# Side-chain replacements in a minibinder against Ribonuclease H

The target was Ribonuclease H.

Target sequence: MSASDNSISLPTTYTDYSIYTDGACSGNPGPGGWGAVILYWHGNSVNHRLYEFGGQPVTTNNRMELAAAINGISVLKASDGFDPALPIKLYSDSQYLILGMSGRLTKWKADGWRTSAKQPVKNREIWEKLCEVAQGLNIDWQWVKAHSGNPLNERADALANEGMTPFRLSAAA

Starting binder sequence: MLDIRESIEIDGDRVKFTIDIHDPDTNSNRIHEFEVLLSNYDSVDDALVDVADRGYVKIRRVLEEDRERRR

Co-folded model of the target and the binder:
Amino acid sequence: MSASDNSISLPTTYTDYSIYTDGACSGNPGPGGWGAVILYWHGNSVNHRLYEFGGQPVTTNNRMELAAAINGISVLKASDGFDPALPIKLYSDSQYLILGMSGRLTKWKADGWRTSAKQPVKNREIWEKLCEVAQGLNIDWQWVKAHSGNPLNERADALANEGMTPFRLSAAA
Amino acid sequence: MLDIRESIEIDGDRVKFTIDIHDPDTNSNRIHEFEVLLSNYDSVDDALVDVADRGYVKIRRVLEEDRERRR
């Protein structure tokens, strides 16, 4: 048996990535938080997990859902050994996010960022940032229902609430 | 200045090295969790060295990036 460089310094050759996101907000508008869980897969194993969270003092739930996706994708892109050609599955229980990325965004861009009712699309600047960070990546946007019992969805929710906590406490004072 | 905390946890066959990074300047929070399986190593010592090395390489890179941002 050997303590060779191969056994100590295993290559970080990943096969794919997963991102679980959630946003939270106390009030609308009000203090909010976002959370993301990033999994780095090596075949059927995960040997690196990243948990990220933050918050804002006055925001909305939809803005925090988008922020979670933006920050999750951004930190994944900045990771050592990130390969943009590998598949990424992004999981969210936000219909706002998933419907936006799965179809509505294309129509918004074609229509000059106006809804079918000819009103300006809300949160356009955040949607544009999401498009920018997602550009060139192989992302499969997966809707997940609440109450599925998936520990990673629950962890993303917990991170979002943790991110919101400092701003809730400041607002209550 | 970054606030970095690390810990090691052993849960059965799994050894986890965790790095908790808080940047008060950007109010950002990141937690890196590296994991190895004891059963993939000839000894517990080899597993501990490997997972800790991954953690400290990450800490070094985070510190280098932070210095470059600050000049």
């Amino acid at each position: 048996m050997s303590a060779s460089d191969n056994s100590i310094s295993l290559p970080t050759t990943y096969t794919d990535y997963s991102i679980y996101t959630d946003g939270a907000c106390s009030g609308n508008p009000g203090p909010g938080g976002w959370g993301a869980v990033i999994l780095y897969w090596h075949g059927n194993s995960v040997n690196h997990r990243l948990y990220e969270f933050g918050g804002q003092p006055v925001t909305t739930n939809n803005r925090m859902e988008l922020a979670a996706a933006i920050n999750g994708i951004s930190v994944l892109k900045a990771s050592d050994g990130f390969d943009p050609a590998l598949p990424i599955k992004l999981y969210s229980d936000s219909q706002y996010l998933i419907l936006g990325m799965s179809g509505r965004l294309t129509k918004w861009k074609a229509d000059g960022w106006r809804t079918s009712a000819k009103q300006p699309v809300k949160n356009r600047e955040i949607w544009e940032k999401l498009c920018e960070v997602a550009q060139g990546l192989n992302i499969d946007w997966q809707w997940v229902k609440a109450h599925s019992g998936n520990p990673l969805n629950e962890r993303a929710d917990a991170l979002a609430n943790e991110g919101m906590t400092p701003f809730r406490l400041s607002a209550a004072a | 200045m970054l606030d970095i905390r690390e810990s090691i946890e052993i849960d059965g066959d799994r050894v986890k090295f965790t790095i908790d990074i808080h940047d008060p300047d950007t109010n950002s929070n990141r937690i890196h969790e590296f994991e190895v399986l004891l059963s993939n190593y000839d000894s517990v010592d080899d597993a501990l060295v490997d997972v800790a090395d991954r953690g400290y390489v990450k800490i070094r890179r985070v510190l280098e990036e932070d210095r470059e941002r600050r000049r």

All structures and outcomes described here were computed predictions, not measurements.

## Round 1: N27Q/V49R/D50V

With N27Q/V49R/D50V introduced, the binder's predicted affinity for the target rose sharply. On the binder's third strand, N27 had grazed target F167, whereas Q27 brushed target F53 and G54. Positions 49 and 50, in the binder's helix, made no lasting target contact before or after. The clearest change was that binder R30 gained a salt bridge to target E52 and packed against target V75. No single replacement could be credited, and all three were carried forward.

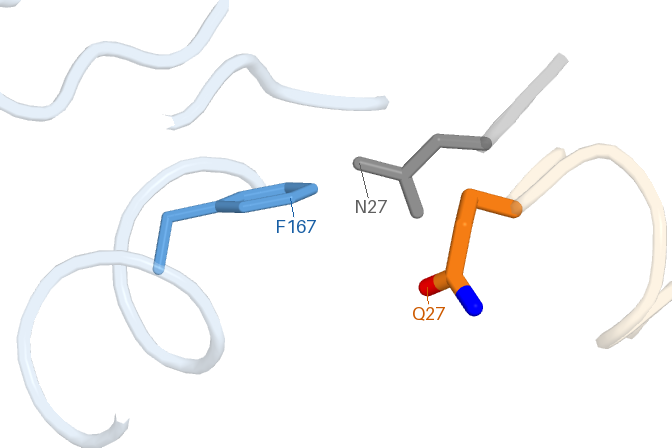
N27Q near target F167, with the old side chain in gray, the new one in orange and target residues in blue. Each close-up shows one of several predicted models, with close polar atoms joined by dashes; some don't hold up in repeat predictions, and the text doesn't count them.

## Round 2: R61L

Swapping in R61L left a much weaker predicted binder, with no reliable docked arrangement. From the binder's helix, R61 had lain against target D80 and formed a salt bridge with it. Leucine cannot pair with a carboxylate, so the loss of the positive charge was the likely cause. R61 stayed.

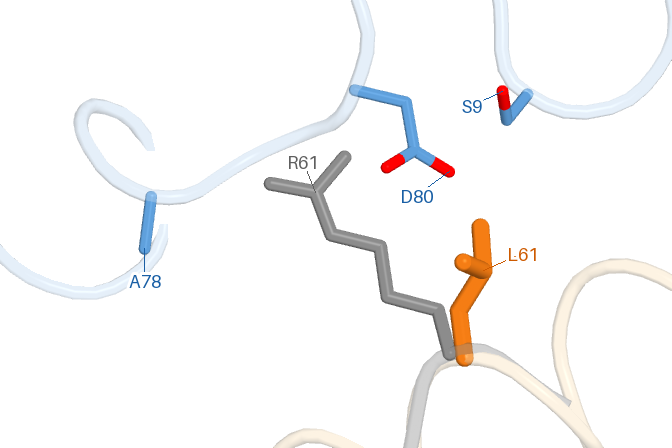
R61L laid onto the earlier design's pose, with target S9, A78 and D80.

## Round 3: R30Y/I31W/R54T

R30Y/I31W/R54T was expected to weaken the complex greatly, and the binder could no longer be placed with confidence. Binder R30 had engaged target E52 and V75, while binder I31 had hydrogen-bonded to target Y51 through the backbone and packed against it. R54, in the binder's helix, had only skimmed target T12, Y14 and H48. Losing the charge at 30 or crowding the strand with large rings could have been responsible. None of the three was kept.

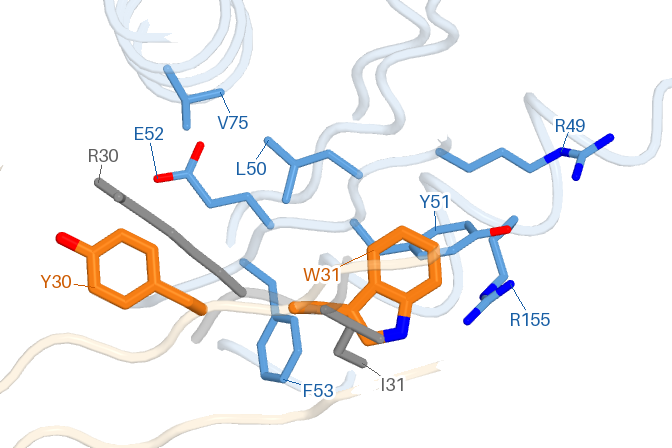
R30Y/I31W laid onto the earlier design's pose, with target R49 to F53, V75 and R155.

## Round 4: E35T

In the case of E35T, predicted affinity decreased. On the binder's third strand, T35 retained the backbone hydrogen bond to target N47 but could not reproduce the glutamate's salt bridge to target R49. Binder E33 also lost its bridge to R49, and binder R30 let go of target E52 and V75. The cost may therefore have reflected loosening along the whole strand, and E35 was retained.

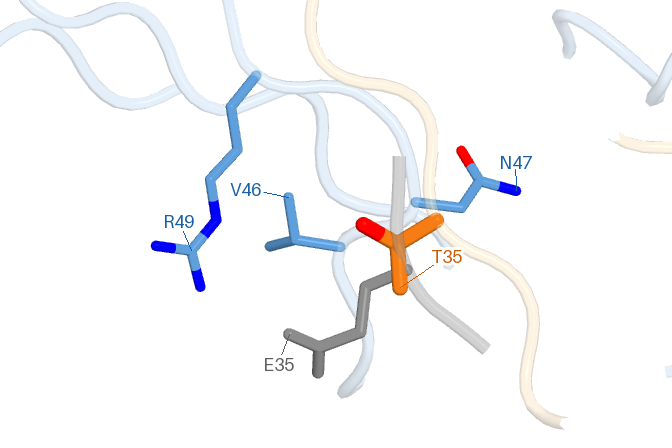
E35T beside target V46, N47 and R49.

## Round 5: F34S

Following F34S, the binder was predicted to bind far more weakly, and its position on the target became uncertain. The ring of F34, on the third strand, had rested against target H48. Small, polar serine probably left that surface uncovered, and may also have supported the binder's own fold less well. The phenylalanine stayed.

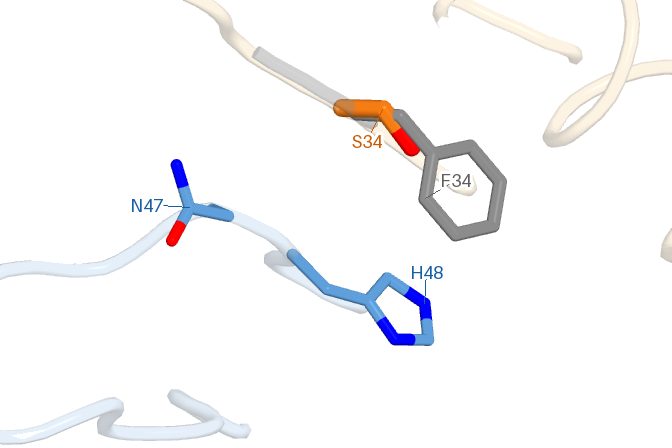
F34S laid onto the earlier design's pose, with target N47 and H48.

## Round 6: S28I

With S28I introduced, computed affinity rose substantially. Near the start of the binder's third strand, S28 had made only glancing contact with target F53, whereas I28 packed against target W34 and E52. Isoleucine suits a strand and offers a nonpolar surface to a tryptophan ring, which plausibly explained the gain. It came even though binder E33 lost its salt bridge to target R49. This variant became the best design so far.

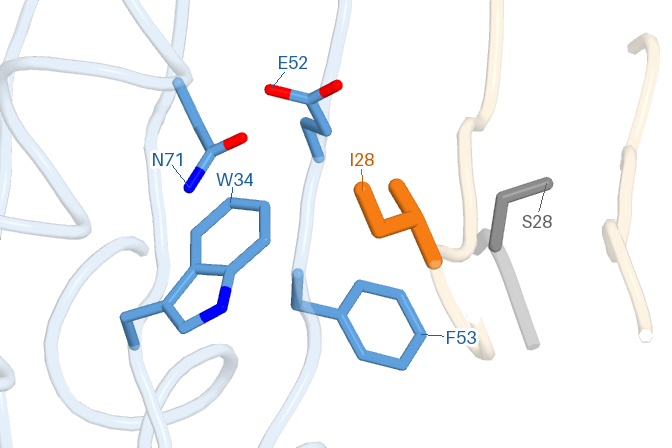
S28I among target W34, E52, F53 and N71.

## Round 7: D46T

Swapping in D46T left a binder predicted to be about as good as the best design so far. In the binder's helix, D46 had packed against target N6, while T46 found no persistent partner. Binder V50 picked up target L10, and binder R54 formed a salt bridge with target D80. The N6 contact thus seemed dispensable, or was offset by these gains. The replacement was not kept.

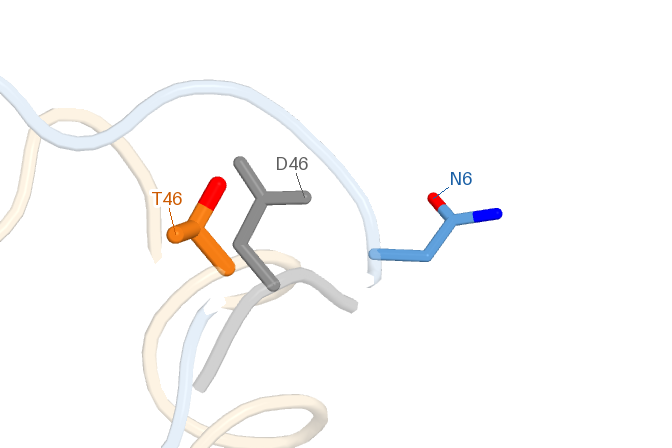
D46T next to target N6.

## Round 8: R30N

R30N was expected to weaken the complex markedly. Binder R30 had packed against target E52 and V75 and paired its charge with E52, but N30 merely rested on target L50. Asparagine is short and neutral, so it probably lacked both the reach and the charge this site favored. This lone replacement also suggested that losing R30 contributed to the result of round 3. Arginine was retained.

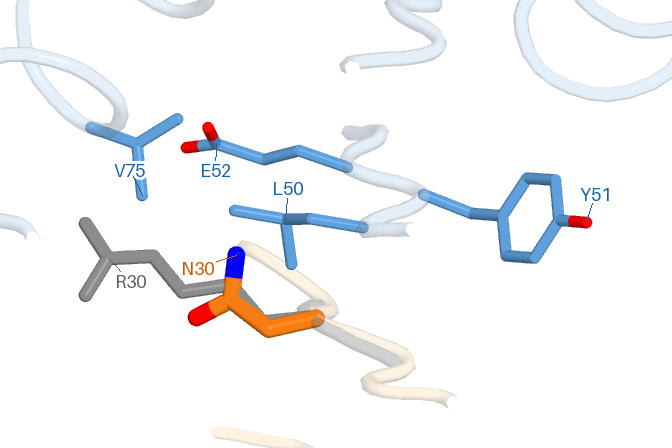
R30N with target L50, Y51, E52 and V75.

## Round 9: E65L

In the case of E65L, predicted affinity stayed roughly where it was. E65, in the binder's helix, had sat close to the like charge of target D80, and L65 made no sustained target contact. Removing a repulsion might have helped, but this one was apparently mild, perhaps because binder K58 and R61 already paired with D80. The replacement was not adopted.

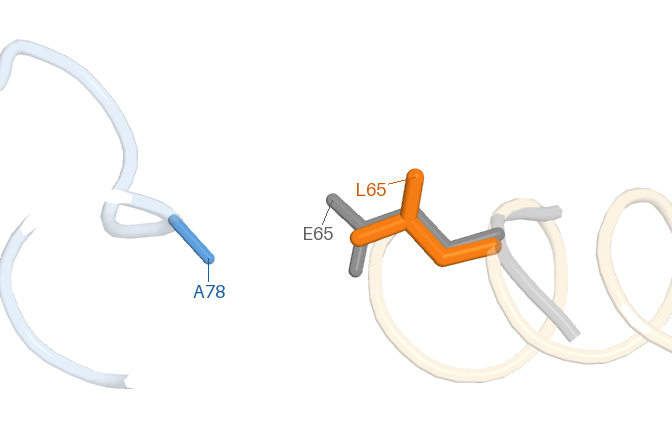
E65L near target A78.

## Round 10: E33L

Following E33L, the binder was predicted to bind about as strongly as before. On the third strand, L33 kept the backbone hydrogen bond to target R49 and exchanged the glutamate's hydrogen bond to target Y51 for packing against both residues. Binder V50 gained target L10, while binder R61 stopped packing on target D80. Binder E35 lost its salt bridge to R49, hinting that this bridge alone had not explained round 4. Nonpolar packing appeared to be a fair substitute at 33, but E33 stayed.

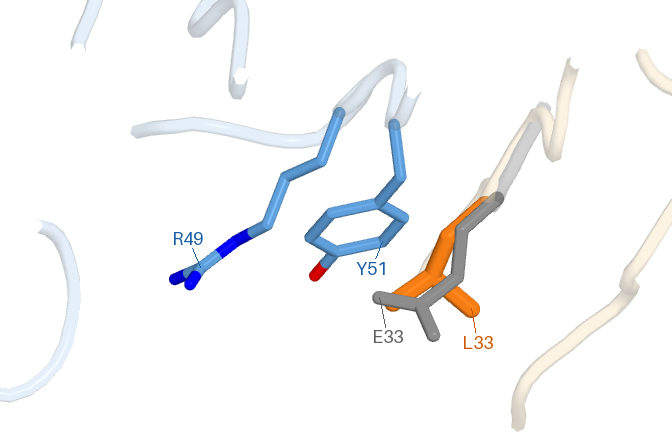
E33L against target R49 and Y51.

## Round 11: N40D

With N40D introduced, modelled affinity held about steady. N40, in a binder loop, had only grazed target I8, and D40 had no regular contact. As in round 7, binder V50 reached target L10 and binder R54 bridged to target D80 without a net gain. The position seemed too peripheral for the added charge to matter, and the replacement was dropped.

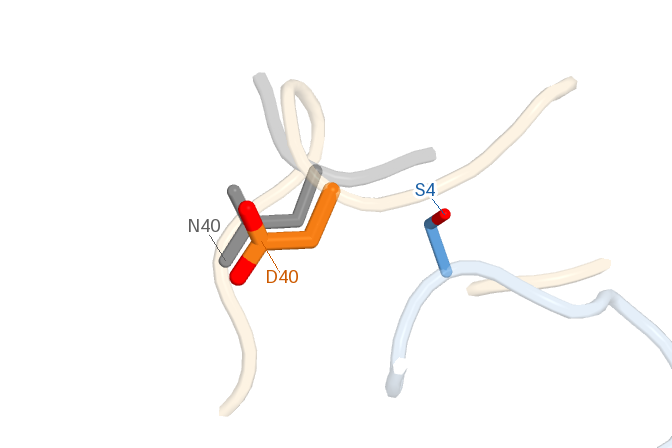
N40D with target S4.

## Round 12: E33K/D46S/R61L

Swapping in E33K/D46S/R61L gave a far weaker predicted binder with no dependable placement. Binder E33 had contacted target R49 and Y51, binder D46 had touched target N6, and binder R61 had paired with target D80. Lysine at 33 would have put a positive charge beside R49, but R61L had already been very costly alone and could have accounted for the result. All three were discarded.

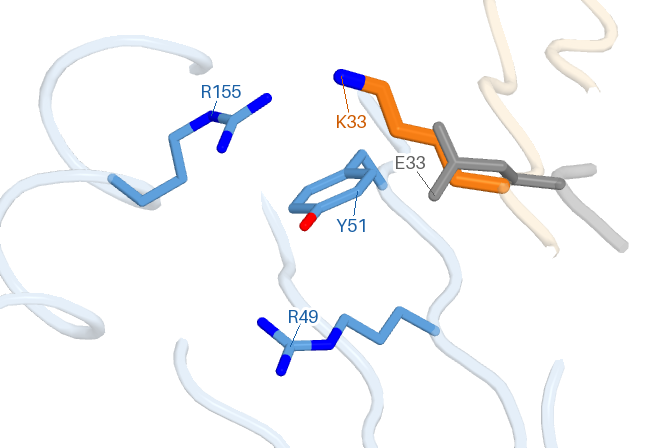
E33K with target R49, Y51 and R155.

## Round 13: E6Y/D13N/E35T

E6Y/D13N/E35T was expected to weaken the complex severely, and the binder docked differently. On its first strand, where E6 had been clear of the target, Y6 made a backbone hydrogen bond to target F53 and packed on target F53 and G54. Binder loop position 13 stayed out of contact. T35 lost the glutamate's hydrogen bonds to target N47 and its salt bridge to target R49. The new contacts seemingly belonged to a poorer arrangement, and nothing was carried forward.

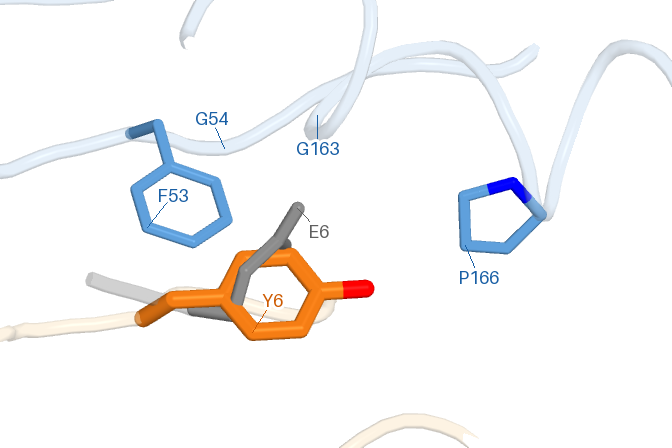
E6Y with the old binder laid onto the new pose, showing target F53, G54, G163 and P166.

## Round 14: E33Q/F34L/E65M

In the case of E33Q/F34L/E65M, predicted affinity fell. Binder Q33 preserved the glutamate's contacts with target R49 and Y51, and binder M65, free of the repulsion from target D80, brushed target A78. Binder F34 had reached both target L10 and H48, but L34 touched only H48, and binder V36 and R54 also lost L10. Since positions 33 and 65 had tolerated leucine, F34L was the likeliest cause, though it was not tested alone. The set was rejected.

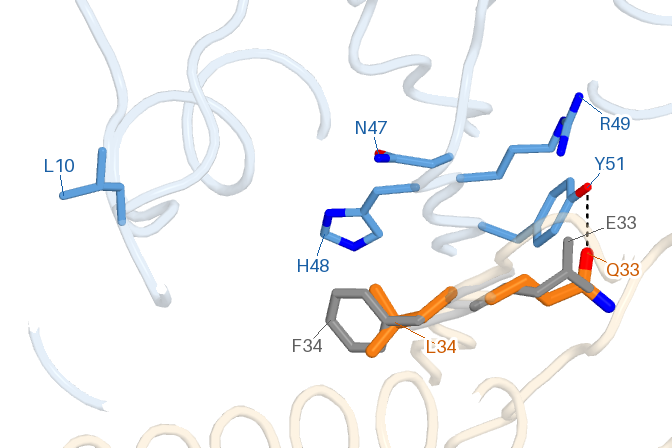
E33Q/F34L with target L10, N47, H48, R49 and Y51.

## Round 15: I31V/H32L/Y41K

Following I31V/H32L/Y41K, the binder was predicted to bind much more weakly. On its third strand, the shorter V31 kept its contacts with target Y51 but lost target F53. L32 still packed on target L50 but could not replace the histidine's hydrogen bond to target H48. In the binder's loop, K41 gave up the tyrosine's packing on target I8.

Binder V36 and D42 took over I8, and D42 hydrogen-bonded to target S7. However, binder R30 lost target E52 and V75, and binder E35 lost its backbone pairing with target N47. The strand appeared to have loosened at both ends, with no one replacement clearly to blame, and none was kept.

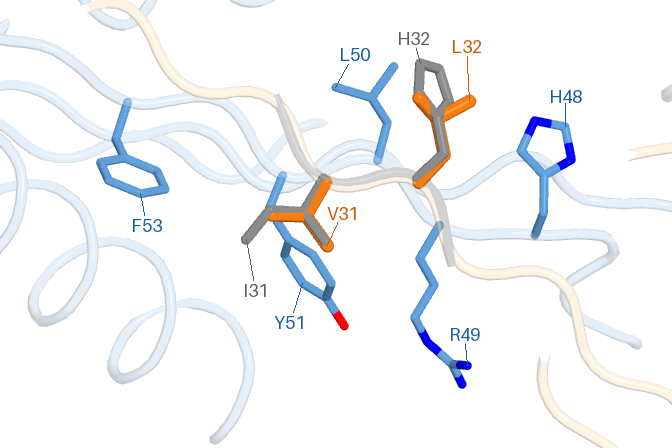
I31V/H32L with target H48, R49, L50, Y51 and F53.

## Round 16: Y41R/D42E/R61K

With Y41R/D42E/R61K introduced, predicted affinity was essentially unchanged. In the binder's loop, R41 lost the tyrosine's contact with target I8, but E42 packed there, where D42 had made no steady contact. Binder V50 also gained target L10. Binder K61 preserved both the packing and the salt bridge with target D80, supporting the idea that this position needed a long, positive side chain. These replacements were not adopted.

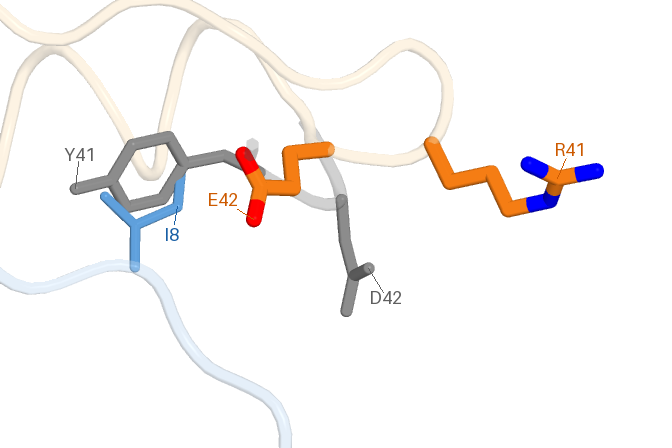
Y41R/D42E near target I8, with the old binder laid onto the new pose.

## The final design

The best design overall came from round 6 and carried N27Q/S28I/V49R/D50V. It had a confidently modelled interface and was predicted to bind far better than the starting design.

Final binder sequence: MLDIRESIEIDGDRVKFTIDIHDPDTQINRIHEFEVLLSNYDSVDDALRVVADRGYVKIRRVLEEDRERRR

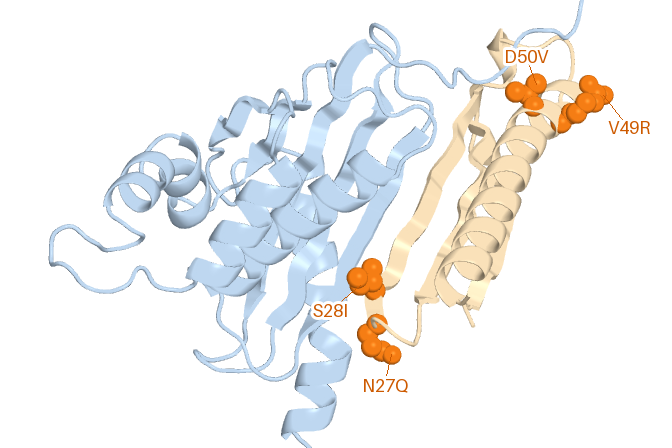
The whole final complex, with the target in pale blue, the binder in pale orange and side chains that differ from the start as orange spheres.

## What this target wanted from a binder

The predictions favored a strand paired along target N47 to F53, held by backbone hydrogen bonds from binder positions 29, 31, 33 and 35. On that strand they favored isoleucine at 28 against target W34, arginine at 30 for target E52 and V75, phenylalanine at 34 over target L10 and H48, and glutamate rather than threonine at 35. Binder I31 and H32 also looked worth preserving, although they were changed only in combinations. From the helix, the models favored positive charge facing target D80, supplied by K58 and by arginine or lysine at 61.

Binder position 33 accepted leucine, and the single replacements at 40, 46 and 65 made little predicted difference. The changes to avoid were removing the positive charge at 30 or 61, shrinking the aromatic side chain at 34, and combinations that disturbed the strand pairing.